The starting design is a 65-residue minibinder that lays two helices against a SET domain-containing protein-lysine N-methyltransferase from the Parcubacteria group. All structures and outcomes here come from a prediction model, not from measurement.

Target sequence: MKSFVYKNVRRKKGLAGDGLFAINDIRAGELVVDFSTGPGTYLPTPEADVLYEEGNDYMLQVDDDLFFAAADKHELEDADFINHSCEPNCGVRGSLQIVAMCDIKTGEEITFDYAMSESSDFQMQCRCGARTCRSIITGNDWKSPILQKRYSGYFSDYLQKKMVKDPRAS

Starting design: MSLEEQALREYRDMAEAFAKGFEYLVREYAAAGDREAFREFLEDFPKDFPKALRRLVRKYRRKAQ

The predicted pose of the binder on its target:
Amino acid sequence: MKSFVYKNVRRKKGLAGDGLFAINDIRAGELVVDFSTGPGTYLPTPEADVLYEEGNDYMLQVDDDLFFAAADKHELEDADFINHSCEPNCGVRGSLQIVAMCDIKTGEEITFDYAMSESSDFQMQCRCGARTCRSIITGNDWKSPILQKRYSGYFSDYLQKKMVKDPRAS
Amino acid sequence: MSLEEQALREYRDMAEAFAKGFEYLVREYAAAGDREAFREFLEDFPKDFPKALRRLVRKYRRKAQ
Repeated sequence: MKSFVYKNVRRKKGLAGDGLFAINDIRAGELVVDFSTGPGTYLPTPEADVLYEEGNDYMLQVDDDLFFAAADKHELEDADFINHSCEPNCGVRGSLQIVAMCDIKTGEEITFDYAMSESSDFQMQCRCGARTCRSIITGNDWKSPILQKRYSGYFSDYLQKKMVKDPRAS
Repeated sequence: MSLEEQALREYRDMAEAFAKGFEYLVREYAAAGDREAFREFLEDFPKDFPKALRRLVRKYRRKAQ
């Protein structure tokens, strides 16, 4: 089993660790990563929390209490190295697909905003360097009206349902 | 760098990130004009710092063993 990574994308070593980078131009709308074809497993939040405490933060939230996680941080795929940015060029489609939100030029890093999928008890320092960097990334970020407008249509399905069902509860 | 110096630096970095994040997000909410969303943010944002601190403490407790 192997997660999909688009042919114009490669894992490269960066200053802050590995990331995914465009090695040729990518058009808006292209599927860039798909985790559903890969070796990840679905874990409820308590089990995902155990992995996180043990240093495995290679997981993607897919529902209020459910994560899709790499079971072994020592057997990671290239897809697992996609990074967060507060000014991303990709968004979430469905629960496990990453798609280009805009045209991406050769040399750009492939990124998405963790706000597009994360709603859990989560806190991460961010130094992405973007002008709009919010410095601390949390599981409440998806509730931001600015981000909801900016990333309209690019949130994980479960978050989009939460926004429609109870917009004032965000 | 010593373990103690690493812990102190990480704490300072975390505190700075929260201060910068609060300032940025308050300005975003002010620009958006959504008073209800701002009130909810004020209730949620302060809860994150103690959780991040607990995680930092557990990390350095493990490193100190």

On the binder's first helix, Asp13 pairs with target Arg127, Phe18 rests on target Ile136, and Tyr29 and Ala32 cover target Pro145 and Ile146. The second helix offers Glu40 and Asp44 to target Lys143, Asp48 to target Gln123, and Lys51 to target Asp121. Mutations are always in the binder, and residues numbered above 65 belong to the target. The working design, the best so far, is the base and comparison for each new design.

With Ala17Phe, Lys51Ser and Arg58Lys applied, predicted binding is greatly reduced. Ala17, on the first helix, sat against Gln125, while Lys51 and Arg58 formed salt bridges with target Asp121 and Glu53. The model cannot place this design reliably, so no new contacts can be read.

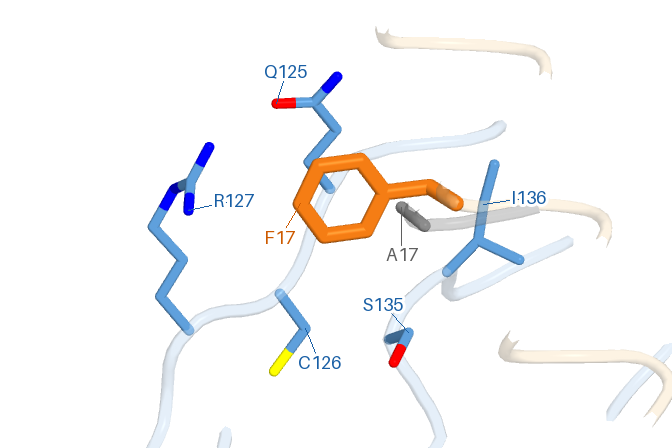
Ala17Phe near target Gln125, Arg127 and Ser135, with the old side chain gray, the new one orange and target residues blue. Each close-up shows one of several predicted models, with close polar atoms joined by dashes; only those that persist from model to model count as bonds in the text.

The expectation is that Asp13Glu, Ala17Phe and Glu36Ala weaken binding sharply. Glu13 keeps the charge that paired with Arg127, and Glu36, on the second helix, had no lasting target contact. The added bulk at 17 is a possible cause, but the placement is too uncertain to tell.

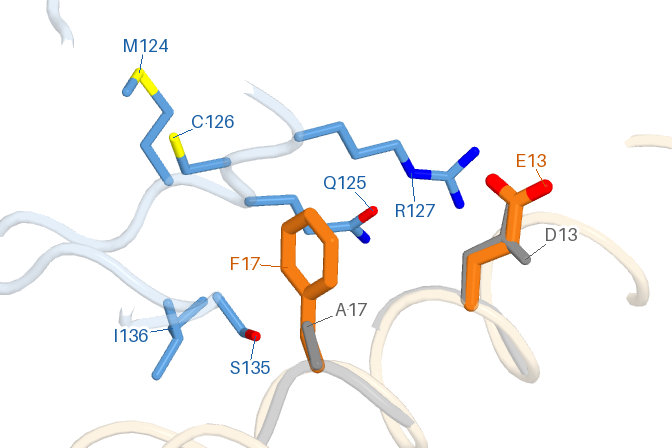
Ala17Phe and Asp13Glu, laid onto the earlier pose, near target Gln125 and Arg127.

The next design combines Ala17Phe, Glu36Ala and Lys51Ser; binding drops steeply, per the model. It enlarges the side chain facing Gln125 and removes the positive charge facing Asp121. No dependable complex emerges.

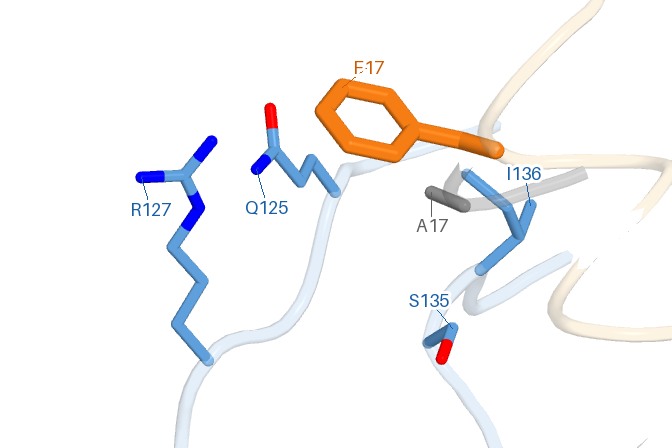
Ala17Phe near target Gln125, Ser135 and Ile136.

Introducing Ala17Phe and Leu25Gln decreases predicted affinity. Phe17 extends alanine's contact with Gln125 to Cys126, Arg127 and Ser135, and its backbone hydrogen-bonds to Ser135. Leu25 only grazed Arg134, and Gln25 grazes both Arg134 and Asp141. The ring evidently can fit, and these contacts do not explain the loss.

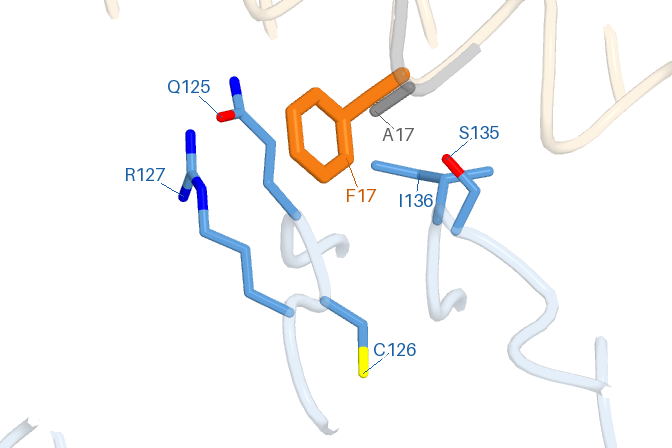
Ala17Phe among target Gln125, Cys126, Arg127 and Ser135.

For Ala17Glu, Asp44Glu and Asp48Ser, computed binding is far lower. Position 17 gains a charge beside Gln125, the acid that paired with Lys143 lengthens, and the aspartate that hydrogen-bonded to Gln123 shrinks. Serine removes a like charge near Asp121 but may not reach Gln123; the pose is too doubtful to check.

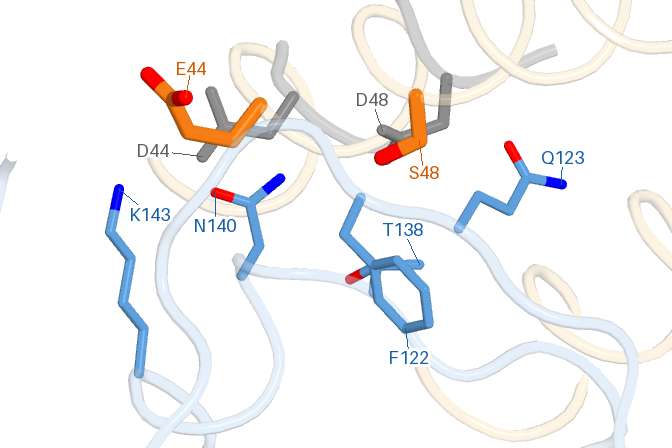
Asp48Ser and Asp44Glu near target Gln123, Thr138, Asn140 and Lys143.

In the Tyr29Glu and Arg58Tyr variant, modelled recognition of the target is much poorer, with no settled pose. Tyr29 lay against Pro145, a nonpolar ring that a carboxylate suits badly, and tyrosine at 58 cannot form arginine's salt bridge with target Glu53. Either loss could matter.

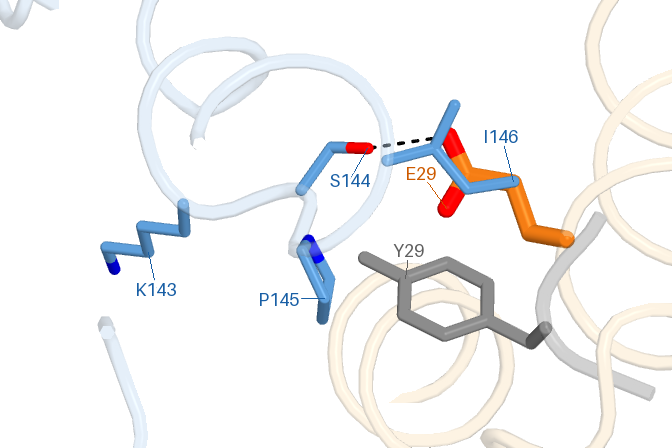
Tyr29Glu near target Pro145 and Ile146.

With Phe18Ile, Glu40Asp and Lys51Tyr applied, binding is expected to be much reduced. The ring on Ile136 becomes a smaller branched group, the acid reaching Lys143 shortens, and the charge opposite Asp121 disappears. Without a trustworthy pose, the cause stays open.

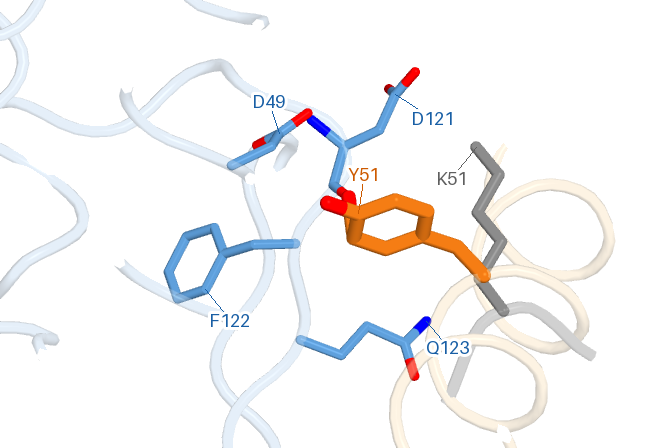
Lys51Tyr near target Asp121 and Gln123.

The model suggests that Glu28Asp and Lys51Ser strengthen binding. Asp28, on the first helix, stays against Ile146 but loses the salt bridge to Arg150. Ser51 replaces the salt bridge to Asp121 with a hydrogen bond. Elsewhere, Tyr29 now meets Ser144, Ala32 meets Pro145, and Glu40 presses against Lys143. The shorter side chains may let the helices seat more closely, though neither mutation can be credited alone. Both enter the working design.

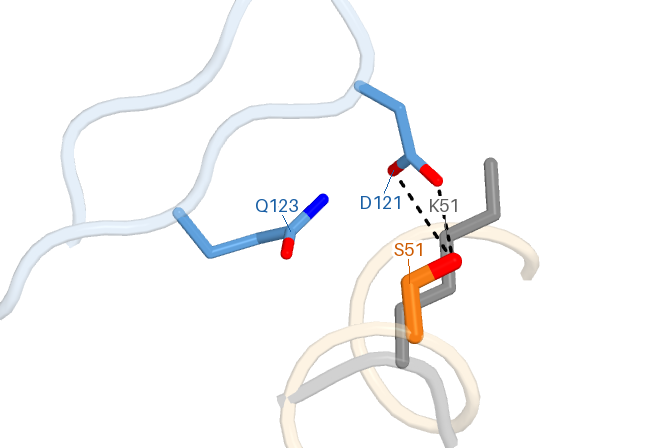
Lys51Ser beside target Asp121 and Gln123.

Asp13Glu and Ala17Phe are tried on this new base; binding falls heavily, per the model. Asp13 paired with Arg127, and Ala17 by now touched both Gln125 and Ser135. Enlarging these neighbors, one helical turn apart, might crowd the site, but no credible pose shows it.

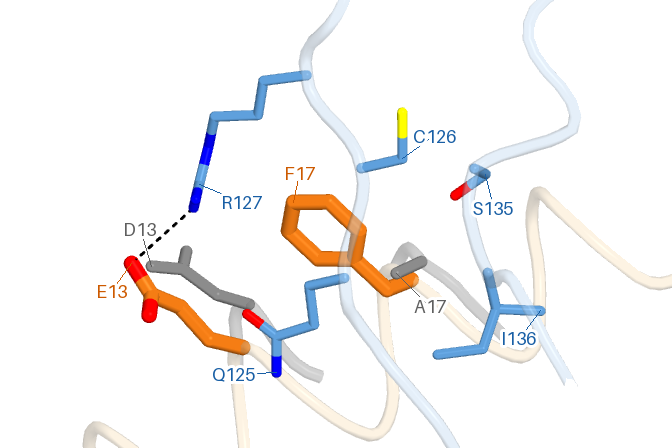
Ala17Phe and Asp13Glu near target Gln125, Arg127 and Ser135.

Introducing Asp13Glu, Ala17Phe and Glu36Ala greatly decreases predicted affinity. Trimming Glu36, which had no regular partner, does not rescue the larger pair facing Arg127 and Gln125, and the placement remains uncertain.

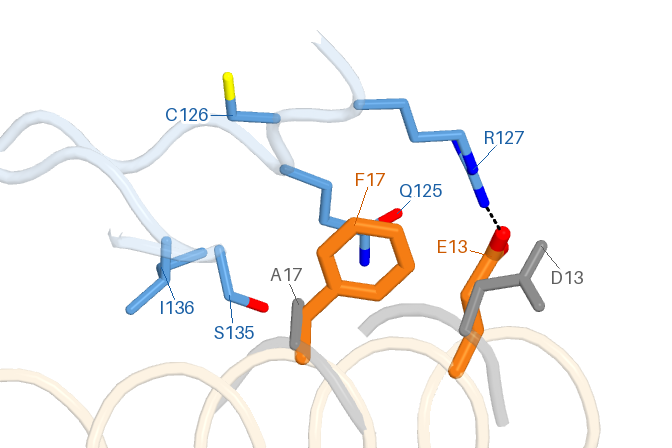
Ala17Phe and Asp13Glu near target Cys126, Arg127 and Ile136.

For Ala17Phe, Leu25Gln and Glu36Ala, computed binding is higher, and all three join the working design. Phe17 keeps alanine's contacts with Gln125 and Ser135, reaches Arg127, and adds a backbone hydrogen bond to Ser135. Gln25 only brushes Arg134 and Asp141, where leucine had come to rest on Arg134. Ala36 skims Ser170, and Tyr29 leaves Ser144.

The ring plausibly helps by covering the long side chains of Gln125 and Arg127, but only in some settings. So far it has a clear pose only alongside Gln25, and that pair fared worse without Asp28, Ala36 and Ser51.

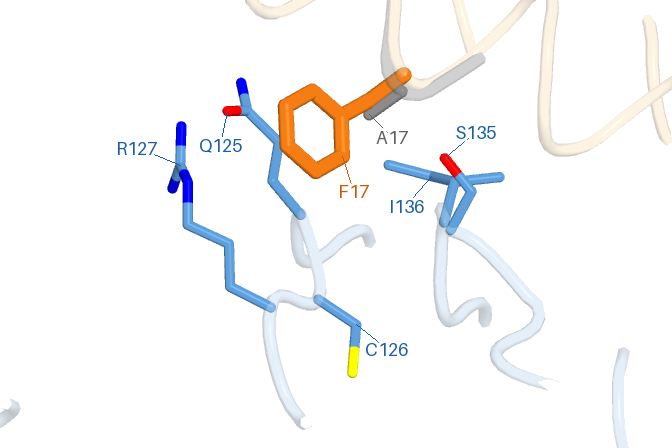
Ala17Phe against target Gln125, Arg127 and Ser135.

In the Phe17Tyr and Ala52Asp variant, predicted recognition is far poorer. Tyrosine adds a hydroxyl to the ring lying on Gln125, Arg127 and Ser135, and aspartate puts a charge where a methyl group met Gln123. Either polar group could be costly to bury, though no reliable pose supports this.

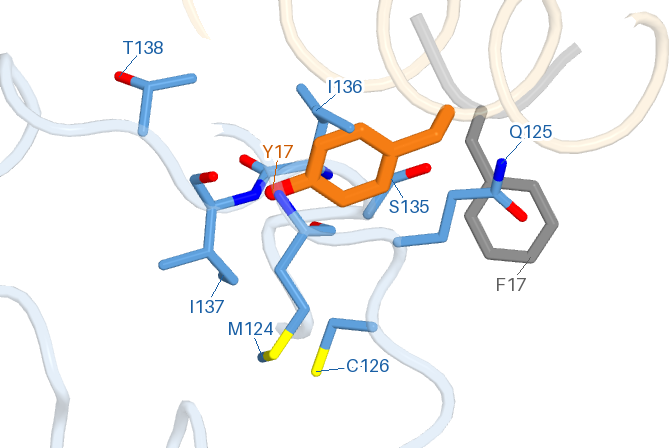
Phe17Tyr, laid onto the earlier pose, near target Gln125, Ser135 and Ile136.

With Ala36Glu and Asp48Arg applied, modelled binding is greatly reduced. Glu36 grazes Arg168 instead of Ser170. Arg48 escapes the like-charge pairing with Asp121, stays on Gln123 and Thr138, and hydrogen-bonds to the backbone of Ser120 and Phe122. Although Tyr29 regains Ser144, Phe18 leaves Gln123, Asp44 loses its salt bridge to Lys143, and Ser51 loses its bond to Asp121. The long arginine may win its contacts by displacing its neighbors.

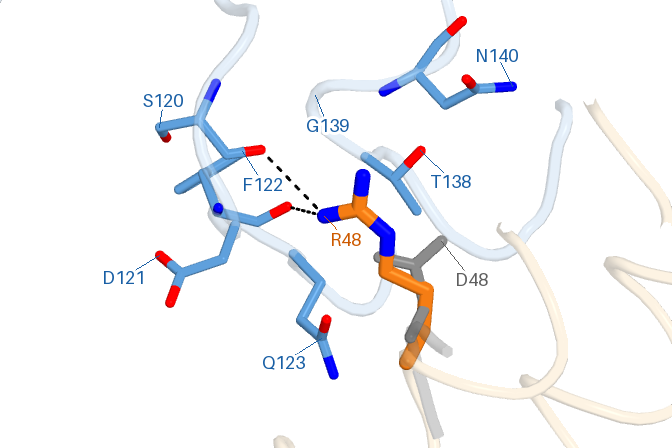
Asp48Arg among target Ser120, Asp121, Phe122 and Gln123.

The prediction is that Asp13Glu, Asp44Ala and Arg62His weaken binding severely, leaving the pose unresolved. Glu13 keeps its charge, but Ala44 cannot pair with Lys143 as the aspartate beside Asn140 did. Histidine, shorter and mostly neutral, is a poor substitute in Arg62's salt bridge with target Glu53.

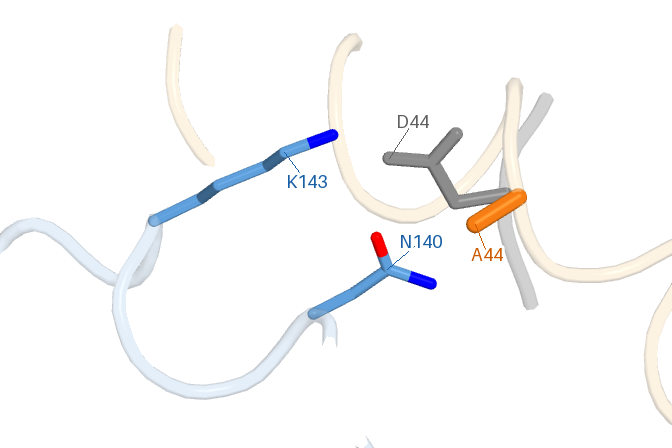
Asp44Ala, laid onto the earlier pose, near target Asn140 and Lys143.

Met14Ile, Ala36Met and Arg39Asn come next; binding drops sharply, per the model, which finds no convincing placement. Met14 and Ala36 only skimmed Gln125 and Ser170, and Arg39 had no consistent partner, so the contacts offer no explanation. Isoleucine and asparagine favor helices less than the residues they replace, which may contribute.

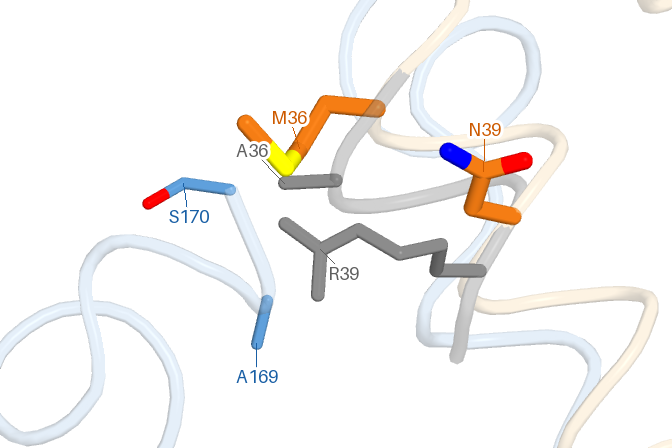
Ala36Met and Arg39Asn near target Ala169 and Ser170.

Introducing Asp28Gly, Asp44Tyr and Arg62Lys decreases expected affinity by a large margin. Glycine removes the side chain on Ile146 and may loosen the helix. Tyrosine removes the charge paired with Lys143, while Lys62 keeps the one facing target Glu53. The complex is too uncertain to separate their effects.

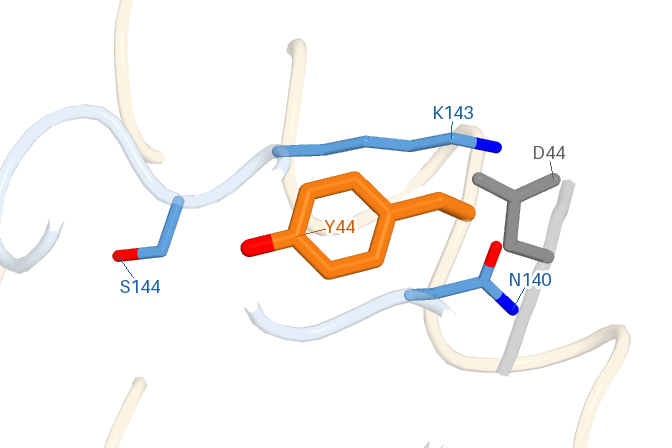
Asp44Tyr near target Asn140, Lys143 and Ser144.

For Asp13Glu, Pro50Val and Arg58Lys, predicted binding is higher, and all three are kept. Glu13 and Lys58 preserve the salt bridges to target Arg127 and Glu53. Position 50 has no lasting target contact before or after, but replacing a proline may regularize the second helix. Nearby, Asp48 gains hydrogen bonds to Thr138 and Asn140, while Phe17's side chain leaves Ser135 and Arg62 loses target Glu53. Glu13 and Phe17 coexist here, so simple crowding cannot explain their earlier losses.

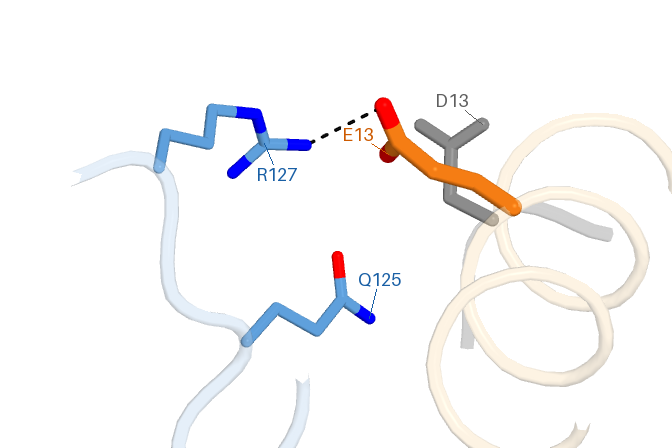
Asp13Glu near target Gln125 and Arg127.

This design is the best overall, with a confidently modelled interface and predicted binding far above the start. It carries Asp13Glu, Ala17Phe, Leu25Gln, Glu28Asp, Glu36Ala, Pro50Val, Lys51Ser and Arg58Lys.

Final design: MSLEEQALREYREMAEFFAKGFEYQVRDYAAAGDRAAFREFLEDFPKDFVSALRRLVKKYRRKAQ

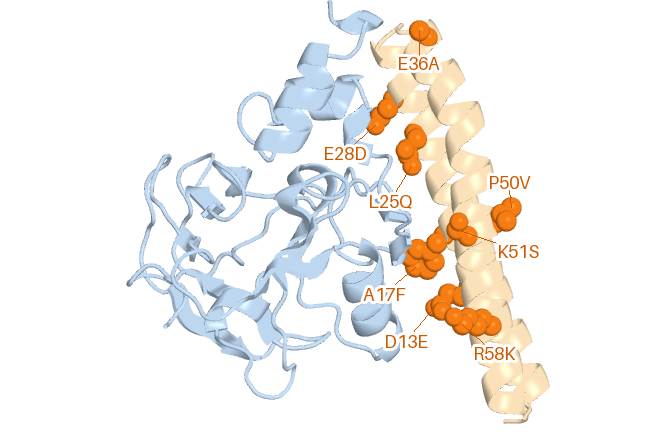
The final complex, with the target pale blue, the binder pale orange and the side chains that differ from the start as orange spheres.

The predictions favor a binder with nonpolar contacts on its first helix and mostly polar ones on its second, though every design changes several positions and no single preference is isolated. The first helix does best with an acid at 13 for Arg127, phenylalanines at 17 and 18 over Gln125 and Ile136, and Tyr29 and Ala32 on Pro145 and Ile146. Phe17 depends on its setting and succeeds only with Gln25, Asp28, Ala36 and Ser51 present.

On the second helix, the model favors acids at 40 and 44 for Lys143, and aspartate at 48 to hydrogen-bond with Gln123, Thr138 and Asn140 despite nearby Asp121. It also favors serine at 51 for Asp121, alanine at 52 against Gln123, and a positive charge at 58 for target Glu53. The changes to avoid, going by the designs predicted to fare worst, are new acids at 17, 29 or 52, loss of the acid at 44, and serine or arginine at 48.